The target was an ABM domain-containing protein from Actinomycetes.

Target sequence: MSEVIVVATISPKPGEEQAVRDAVLAAIPEVHGEPGCGKYALHEATGDSTDLVMIERWESFEALATHGGAPALTELGKKIRPLLAGPLDVKTFSPVPAGDANKGAI

Starting binder sequence: DEIKIIIKALEKFVKAVESLSDDKNSKALKKIKELFKKLKEAAKKGDDEEEIKKEAYDLYELARQYRFYDD

Predicted complex (target, then binder):
């Protein structure tokens, strides 16, 4: 089964940036315990944007789909749904490993 | 059966999106449910597995975009 990489962009409403960031951070430990979670890592924009980016690696599409319906996301959703400026931007990718195993894959 | 496992996981995911939506008439929710129905029909007919997986990724991306947001 092919691993799946996900790049998910989260856009808080103005003034809700810290609340969204804190809620996402609180969800991370539970997500790390989900079957097939290889990475689930939060990133902040380096420029003027207040967007957050989750970069994820899942062992299979089955693991990814299971994550989509898992309790961690349900609980996170209850906290942040009123705080978001719009839908997430979500894109999925297949890895193309190359070169050094660590440097050429995430 | 890999396709059956994928469909079961996606069903749970689609239900989670639906249960959190405040707007049952959401355009996004309607499209998510339509795509899921088409995916299940394609799997039942024995359509090409690569096409089924591509449709599953499309559905996942859309459902995940609206997992936390009503349009």
């Amino acid at each position: 089964m092919s691993e799946v990489i996900v790049v998910a962009t989260i856009s808080p409403k103005p003034g809700e940036e810290q609340a969204v960031r804190d809620a996402v951070l609180a969800a991370i430990p539970e997500v790390h315990g989900e079957p097939g979670c290889g990475k689930y890592a939060l990133h902040e924009a380096t420029g003027d944007s207040t967007d957050l980016v989750m970069i994820e690696r899942w062992e299979s599409f089955e693991a990814l789909a299971t994550h989509g319906g898992a309790p961690a996301l349900t609980e996170l959703g209850k906290k942040i749904r009123p705080l978001l400026a719009g839908p997430l931007d979500v894109k999925t990718f297949s890895p193309v490993p190359a070169g050094d195993a660590n440097k050429g894959a995430i | 059966d890999e396709i059956k496992i994928i469909i079961k996981a996606l069903e749970k995911f689609v239900k989670a999106v639906e249960s959190l939506s405040d707007d049952k008439n959401s355009k996004a929710l309607k499209k998510i449910k339509e795509l899921f129905k088409k995916l299940k029909e394609a799997a039942k007919k024995g359509d090409d597995e690569e096409e089924i997986k591509k449709e599953a990724y499309d559905l996942y991306e859309l459902a995940r975009q609206y997992r936390f947001y009503d349009d």

Every structure and every effect on binding described here was predicted by computation, not measured.

## Mutant 1: K12M/Y69F

K12M/Y69F reduced predicted binding relative to the starting design, which remained the parent. Binder K12, in helix 1, had only grazed target G69, and methionine made no lasting contact. In the binder's C-terminal loop, F69 lay against target A85, G86 and P87 just as tyrosine had. These contacts did not explain the decline.

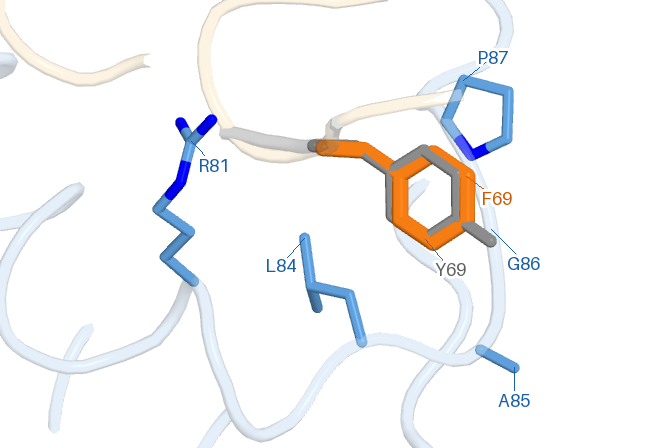
Y69F near target R81 and L84 to P87, with the old side chain gray, the new one orange and target residues blue. Dashes in these pictures mark polar contacts in a single prediction; some don't hold up in repeat predictions, and the text doesn't count them.

## Mutant 2: L10K/Q65E

L10K/Q65E was predicted to bind far more weakly and was discarded. In helix 1, L10 had touched target F61 and A65, whereas lysine reached only F61. In helix 3, E65 kept the backbone hydrogen bond to target L88 and gained a salt bridge with K91, but sat close to the like-charged D89. Either that repulsion or a charge on the nonpolar F61 patch could have been costly.

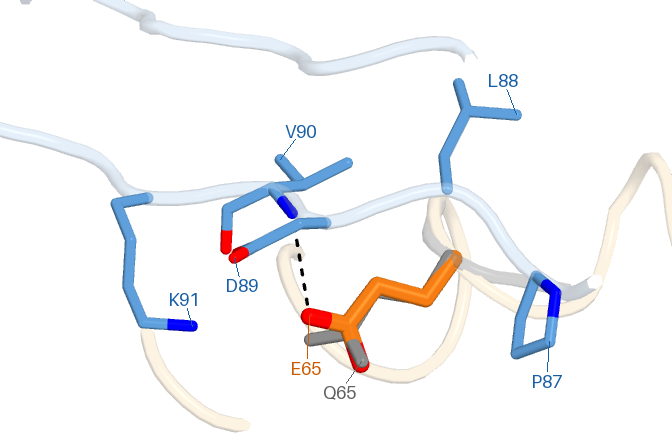
Q65E beside target P87, L88, D89, V90 and K91.

## Mutant 3: L10V

L10V alone was computed to be unfavorable, so leucine stayed. Valine still met target F61 but lost A65, and new contacts elsewhere did not compensate. Shorter and branched near the backbone, valine probably could not fill the space against the target helix, and it also suits a helix less well than leucine.

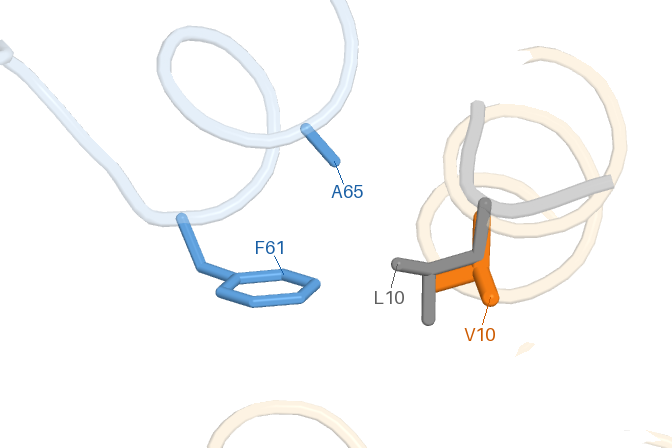
L10V with target F61 and A65.

## Mutant 4: E61G/R64K

Predicted binding was reduced by E61G/R64K, and the parent was kept. Binder E61, in helix 3, had rested against target K91 and T92 and hydrogen-bonded to the side chain and backbone of T92. Glycine gave all this up, while K64 preserved arginine's salt bridge with target E56. Binder Q65 also lost its backbone bond to target L88. Glycine may have loosened the helix, although its effect was not isolated.

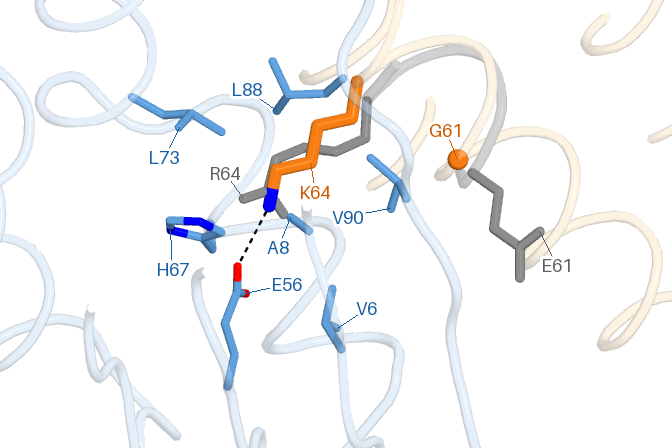
R64K and E61G, with target residues including E56, L73, L88 and V90.

## Mutant 5: F13M

F13M was predicted to be neutral and was not adopted. The helix 1 phenylalanine had covered target G68 and G69, where the absence of side chains leaves the backbone accessible. Methionine touched only G68, and the salt bridge from binder R64 to target E56 disappeared. A flexible nonpolar side chain apparently served about as well as the ring.

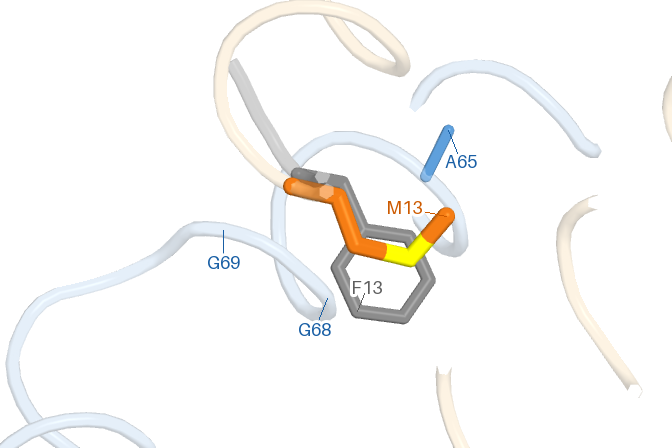
F13M near target A65, G68 and G69.

## Mutant 6: R64N

R64N left predicted binding essentially unchanged, and the parent stood. Arginine had paired with target E56 and leaned on V90, whereas asparagine merely brushed L73, L88 and V90. The salt bridge thus seemed to bring little net benefit, perhaps because holding a charge among nonpolar residues costs it favorable interactions with water.

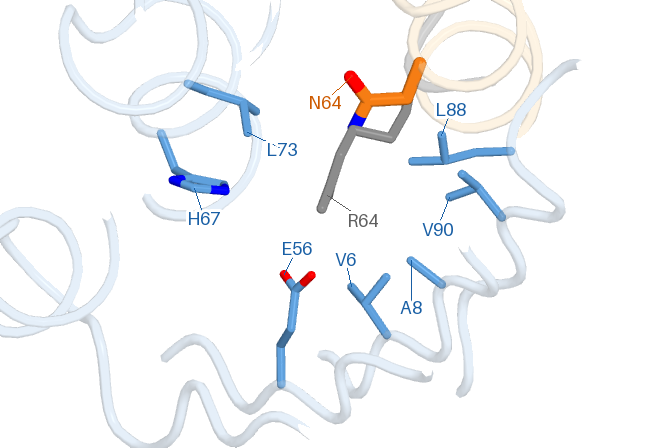
R64N among target residues including E56, L73, L88 and V90.

## Mutant 7: L20M/Y57R

L20M/Y57R improved predicted binding and became the parent. Binder L20, in helix 1, had offered a backbone hydrogen bond to target R81. Methionine kept this bond and also lay along T74, G77 and R81. In helix 3, R57 retained tyrosine's contact with target F61 but gave up V4 and T92. Methionine's longer reach was a plausible source of the gain, but the pair was not separated.

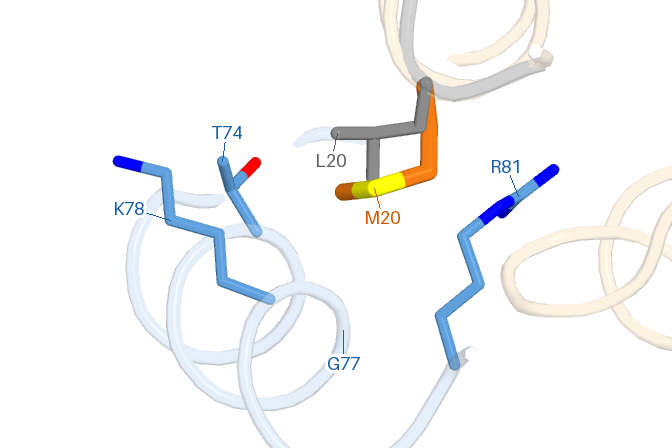
L20M beside target T74, G77, K78 and R81.

## Mutant 8: R67M/Y69K

By the model, R67M/Y69K was less likely to bind than the new parent, and it was dropped. In the binder's loop, M67 stayed against target L73 but lost arginine's hydrogen bonds to T74 and the G68 backbone. K69 gained a hydrogen bond to the backbone of target L84, yet lost A85 and approached the positive K13. Repulsion and poorer coverage of the target loop may both have contributed.

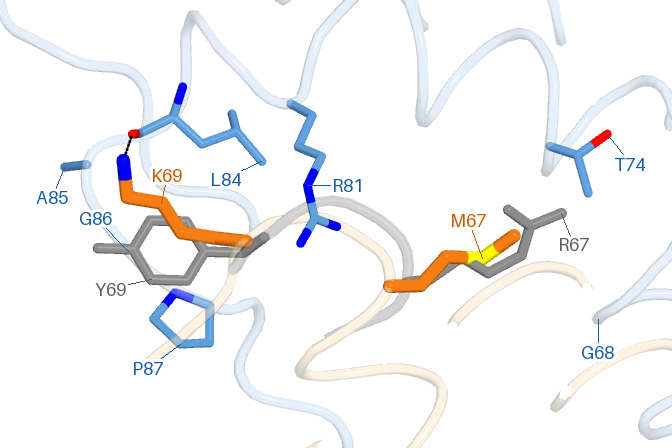
Y69K and R67M with target G68, T74, R81 and L84 to P87.

## Mutant 9: R57E/Y69S

R57E/Y69S was predicted to be strongly deleterious and was rejected. Binder residue 57 touched target F61 with either charge. Serine at 69 reached only target P87, leaving A85 and G86, and binder Q65 lost its backbone bond to target L88. The contacts suggested that the small serine could not replace a broad ring, though the charge reversal may also have mattered.

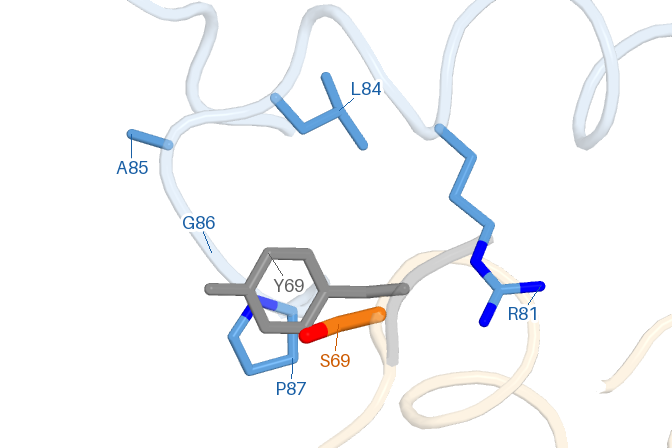
Y69S near target R81 and L84 to P87.

## Mutant 10: I5R/Q65K

I5R/Q65K was predicted to bind more tightly, and both mutations were carried forward. In helix 1, I5 had simply rested against target E62; arginine kept that contact and added a salt bridge. Binder E2 also ceased to sit near that like charge. K65 preserved the backbone bond to target L88 while its contacts moved from L88 and V90 to P87. Better charge matching may have explained the gain, which came despite the loss of the bridge between binder R64 and target E56.

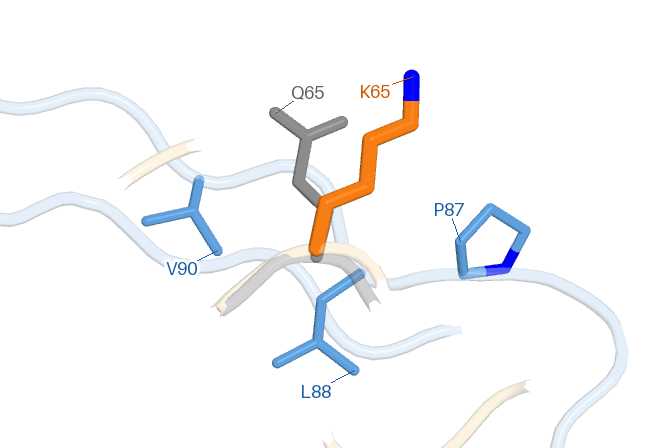
Q65K with target P87, L88 and V90.

## Mutant 11: A56S/R67E

With A56S/R67E, predicted binding stayed about the same, and the parent was retained. Serine in helix 3 touched target F61 as alanine had. E67 lost arginine's interactions with target G68, L73 and T74, making a backbone hydrogen bond to R81 instead. The R67 side chain therefore appeared replaceable, at least in this pairing.

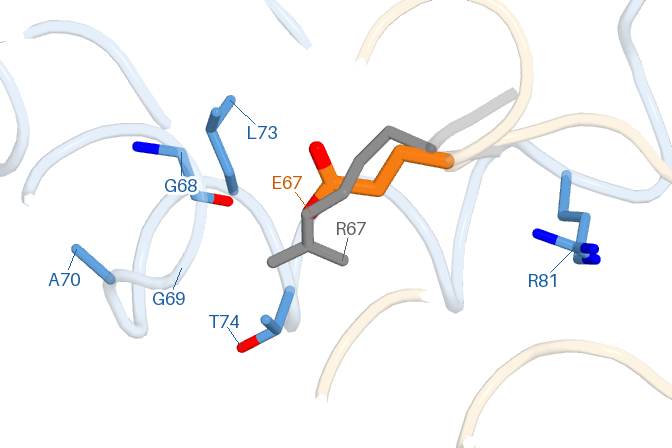
R67E near target G68, G69, A70, L73, T74 and R81.

## Mutant 12: F13Y

F13Y sharply reduced predicted binding and was set aside. Tyrosine touched target G68 but not G69, and binder Y60, R64 and F68 lost contact with target A65, L73 and L84, respectively. Methionine had also lost G69 without penalty, so that loss was an unlikely cause. More probably, the added hydroxyl fitted poorly against the target backbone and disturbed packing farther away.

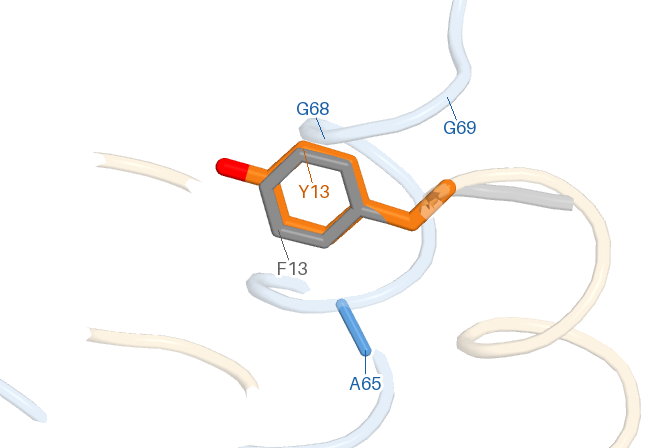
F13Y beside target A65, G68 and G69.

## Mutant 13: M20L/E61L

M20L/E61L was computed to be neutral, leaving the parent in place. Leucine at binder position 20 kept target G77 and the backbone bond to R81 but no longer reached T74. L61 exchanged the hydrogen bonds to target T92 for nonpolar contact with V90. Neither M20 nor E61 appeared indispensable, although opposing effects could have cancelled.

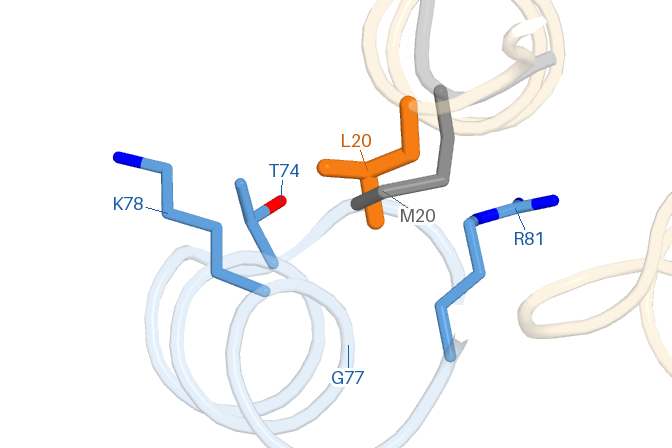
M20L with target T74, G77, K78 and R81.

## Mutant 14: E61L/Y69S

E61L/Y69S was much less likely to bind, by the model, and was not kept. Binder L61 again traded target T92 for V90. Y69 had spanned target L84 through P87 in this parent, but serine held only P87 and a backbone bond to R81. Because E61L had been tolerated in the preceding mutant, and both mutants containing Y69S fared very poorly, serine was the likelier cause.

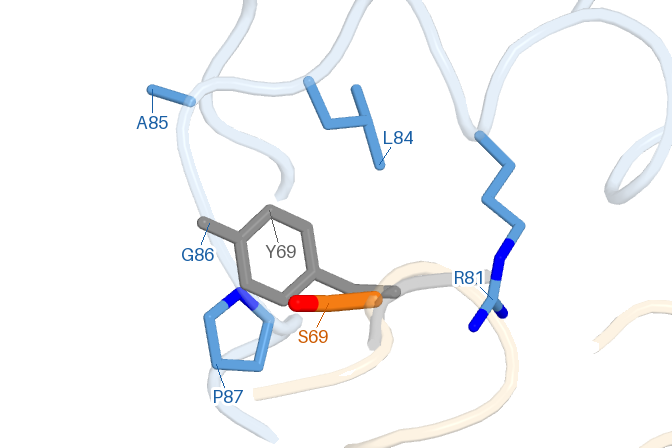
Y69S alongside target R81 and L84 to P87.

## Mutant 15: R64M

R64M was predicted to be beneficial and became the parent. Binder R64, already without its salt bridge to target E56, had lain against L73 and V90. Methionine kept both and added L88. A long, uncharged side chain probably suited this hydrophobic cluster because it filled the space without burying a charge. The short, polar asparagine had scarcely reached the same residues and had brought no gain.

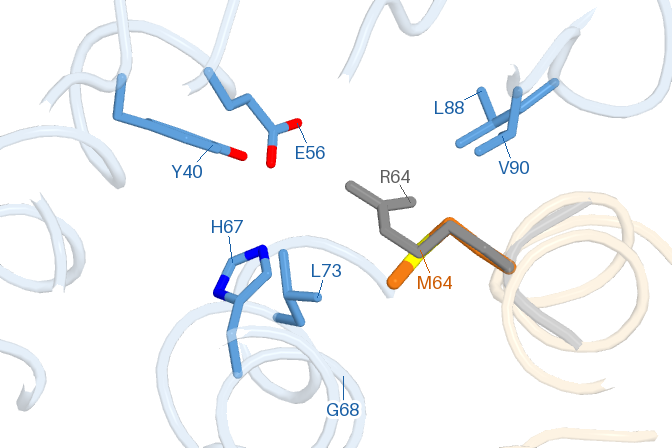
R64M among target residues including E56, L73, L88 and V90.

## Mutant 16: E61L/D70P

Predicted binding fell with E61L/D70P, so neither mutation was retained. Binder L61 touched target V90 in place of K91 and T92. Proline in the binder's loop still touched target R81 but could not form aspartate's salt bridge, and binder M64 lost target L88. Given the earlier tolerance of E61L, the lost charge pair or a stiffened loop seemed the more likely explanation.

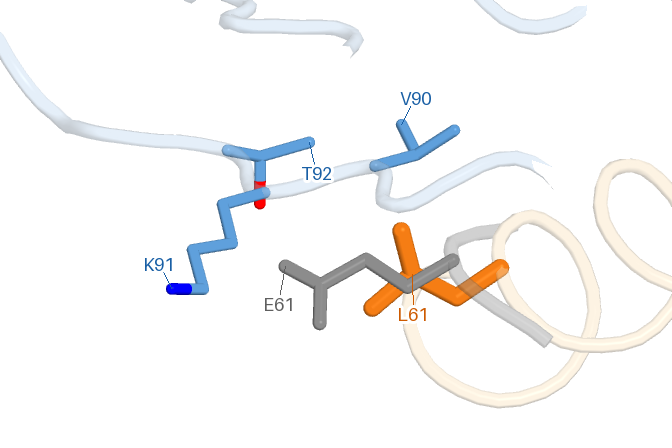
E61L beside target V90, K91 and T92.

## Mutant 17: K53M/Y69T

K53M/Y69T made no appreciable difference to predicted binding and was not adopted. In helix 3, K53 had made no lasting target contact, while methionine reached target F61. T69 kept target L84 and P87 but lost A85 and G86, and binder D22 gained a salt bridge with target R81. Threonine's methyl group may have preserved packing that serine could not, or the new contacts may have offset a loss.

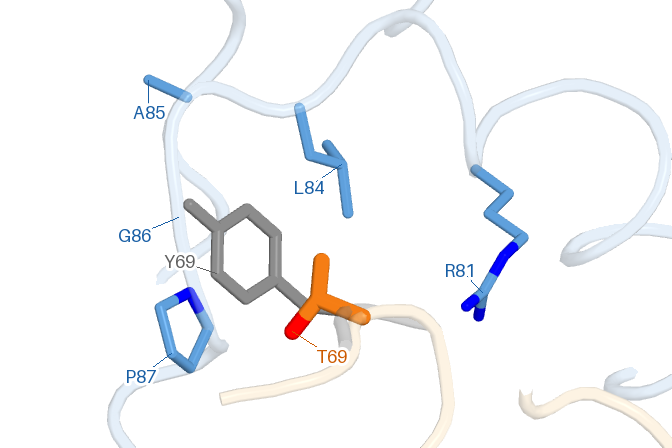
Y69T near target R81 and L84 to P87.

## The resulting design

The best design was mutant 15, which carried I5R, L20M, Y57R, R64M and Q65K. It was predicted to bind far more tightly than the starting design, with a confidently modelled interface.

Final binder sequence: DEIKRIIKALEKFVKAVESMSDDKNSKALKKIKELFKKLKEAAKKGDDEEEIKKEARDLYELAMKYRFYDD

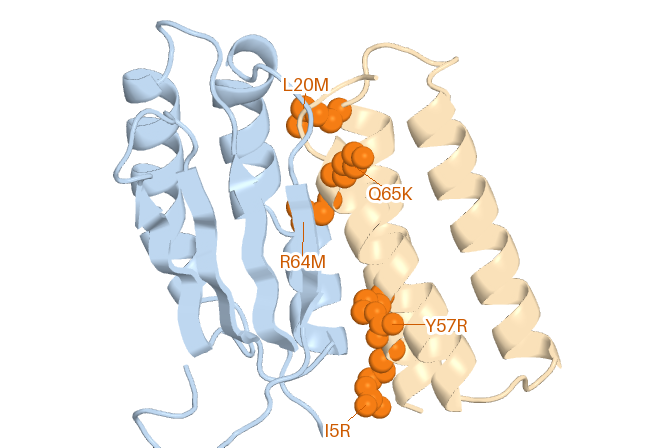
The final complex, with the target pale blue, the binder pale orange and side chains that differ from the start as orange spheres.

## What the predictions favored

The predictions favored a nonpolar center. Binder M64 against target L73, L88 and V90 was the only gain traced to a single mutation. Leucine at binder position 10 suited target A65, and phenylalanine or methionine at 13 suited the surface at target G68. Binder Y60, against target F61, L64, A65 and T92, and binder F68, against target L73, L76, G77, I80 and L88, also carried the interface but were never varied. Tyrosine at binder position 69 covered the target loop from L84 to P87, with threonine tolerated alongside K53M.

Around this center, the favored design paired binder R5 with target E62 and binder D70 with target R81, laid M20 along target T74 to R81, and bonded the backbone of K65 to target L88. Support for these came from combined mutations, and the side-chain hydrogen bonds of binder E61 and R67 appeared replaceable.

The clearest substitutions to avoid in the binder were tyrosine at 13, valine at 10 and, from two paired mutants, serine at 69. Lysine at 10 or 69, glycine at 61, glutamate at 65 and proline at 70 were also suspect, though each was tested only alongside another mutation.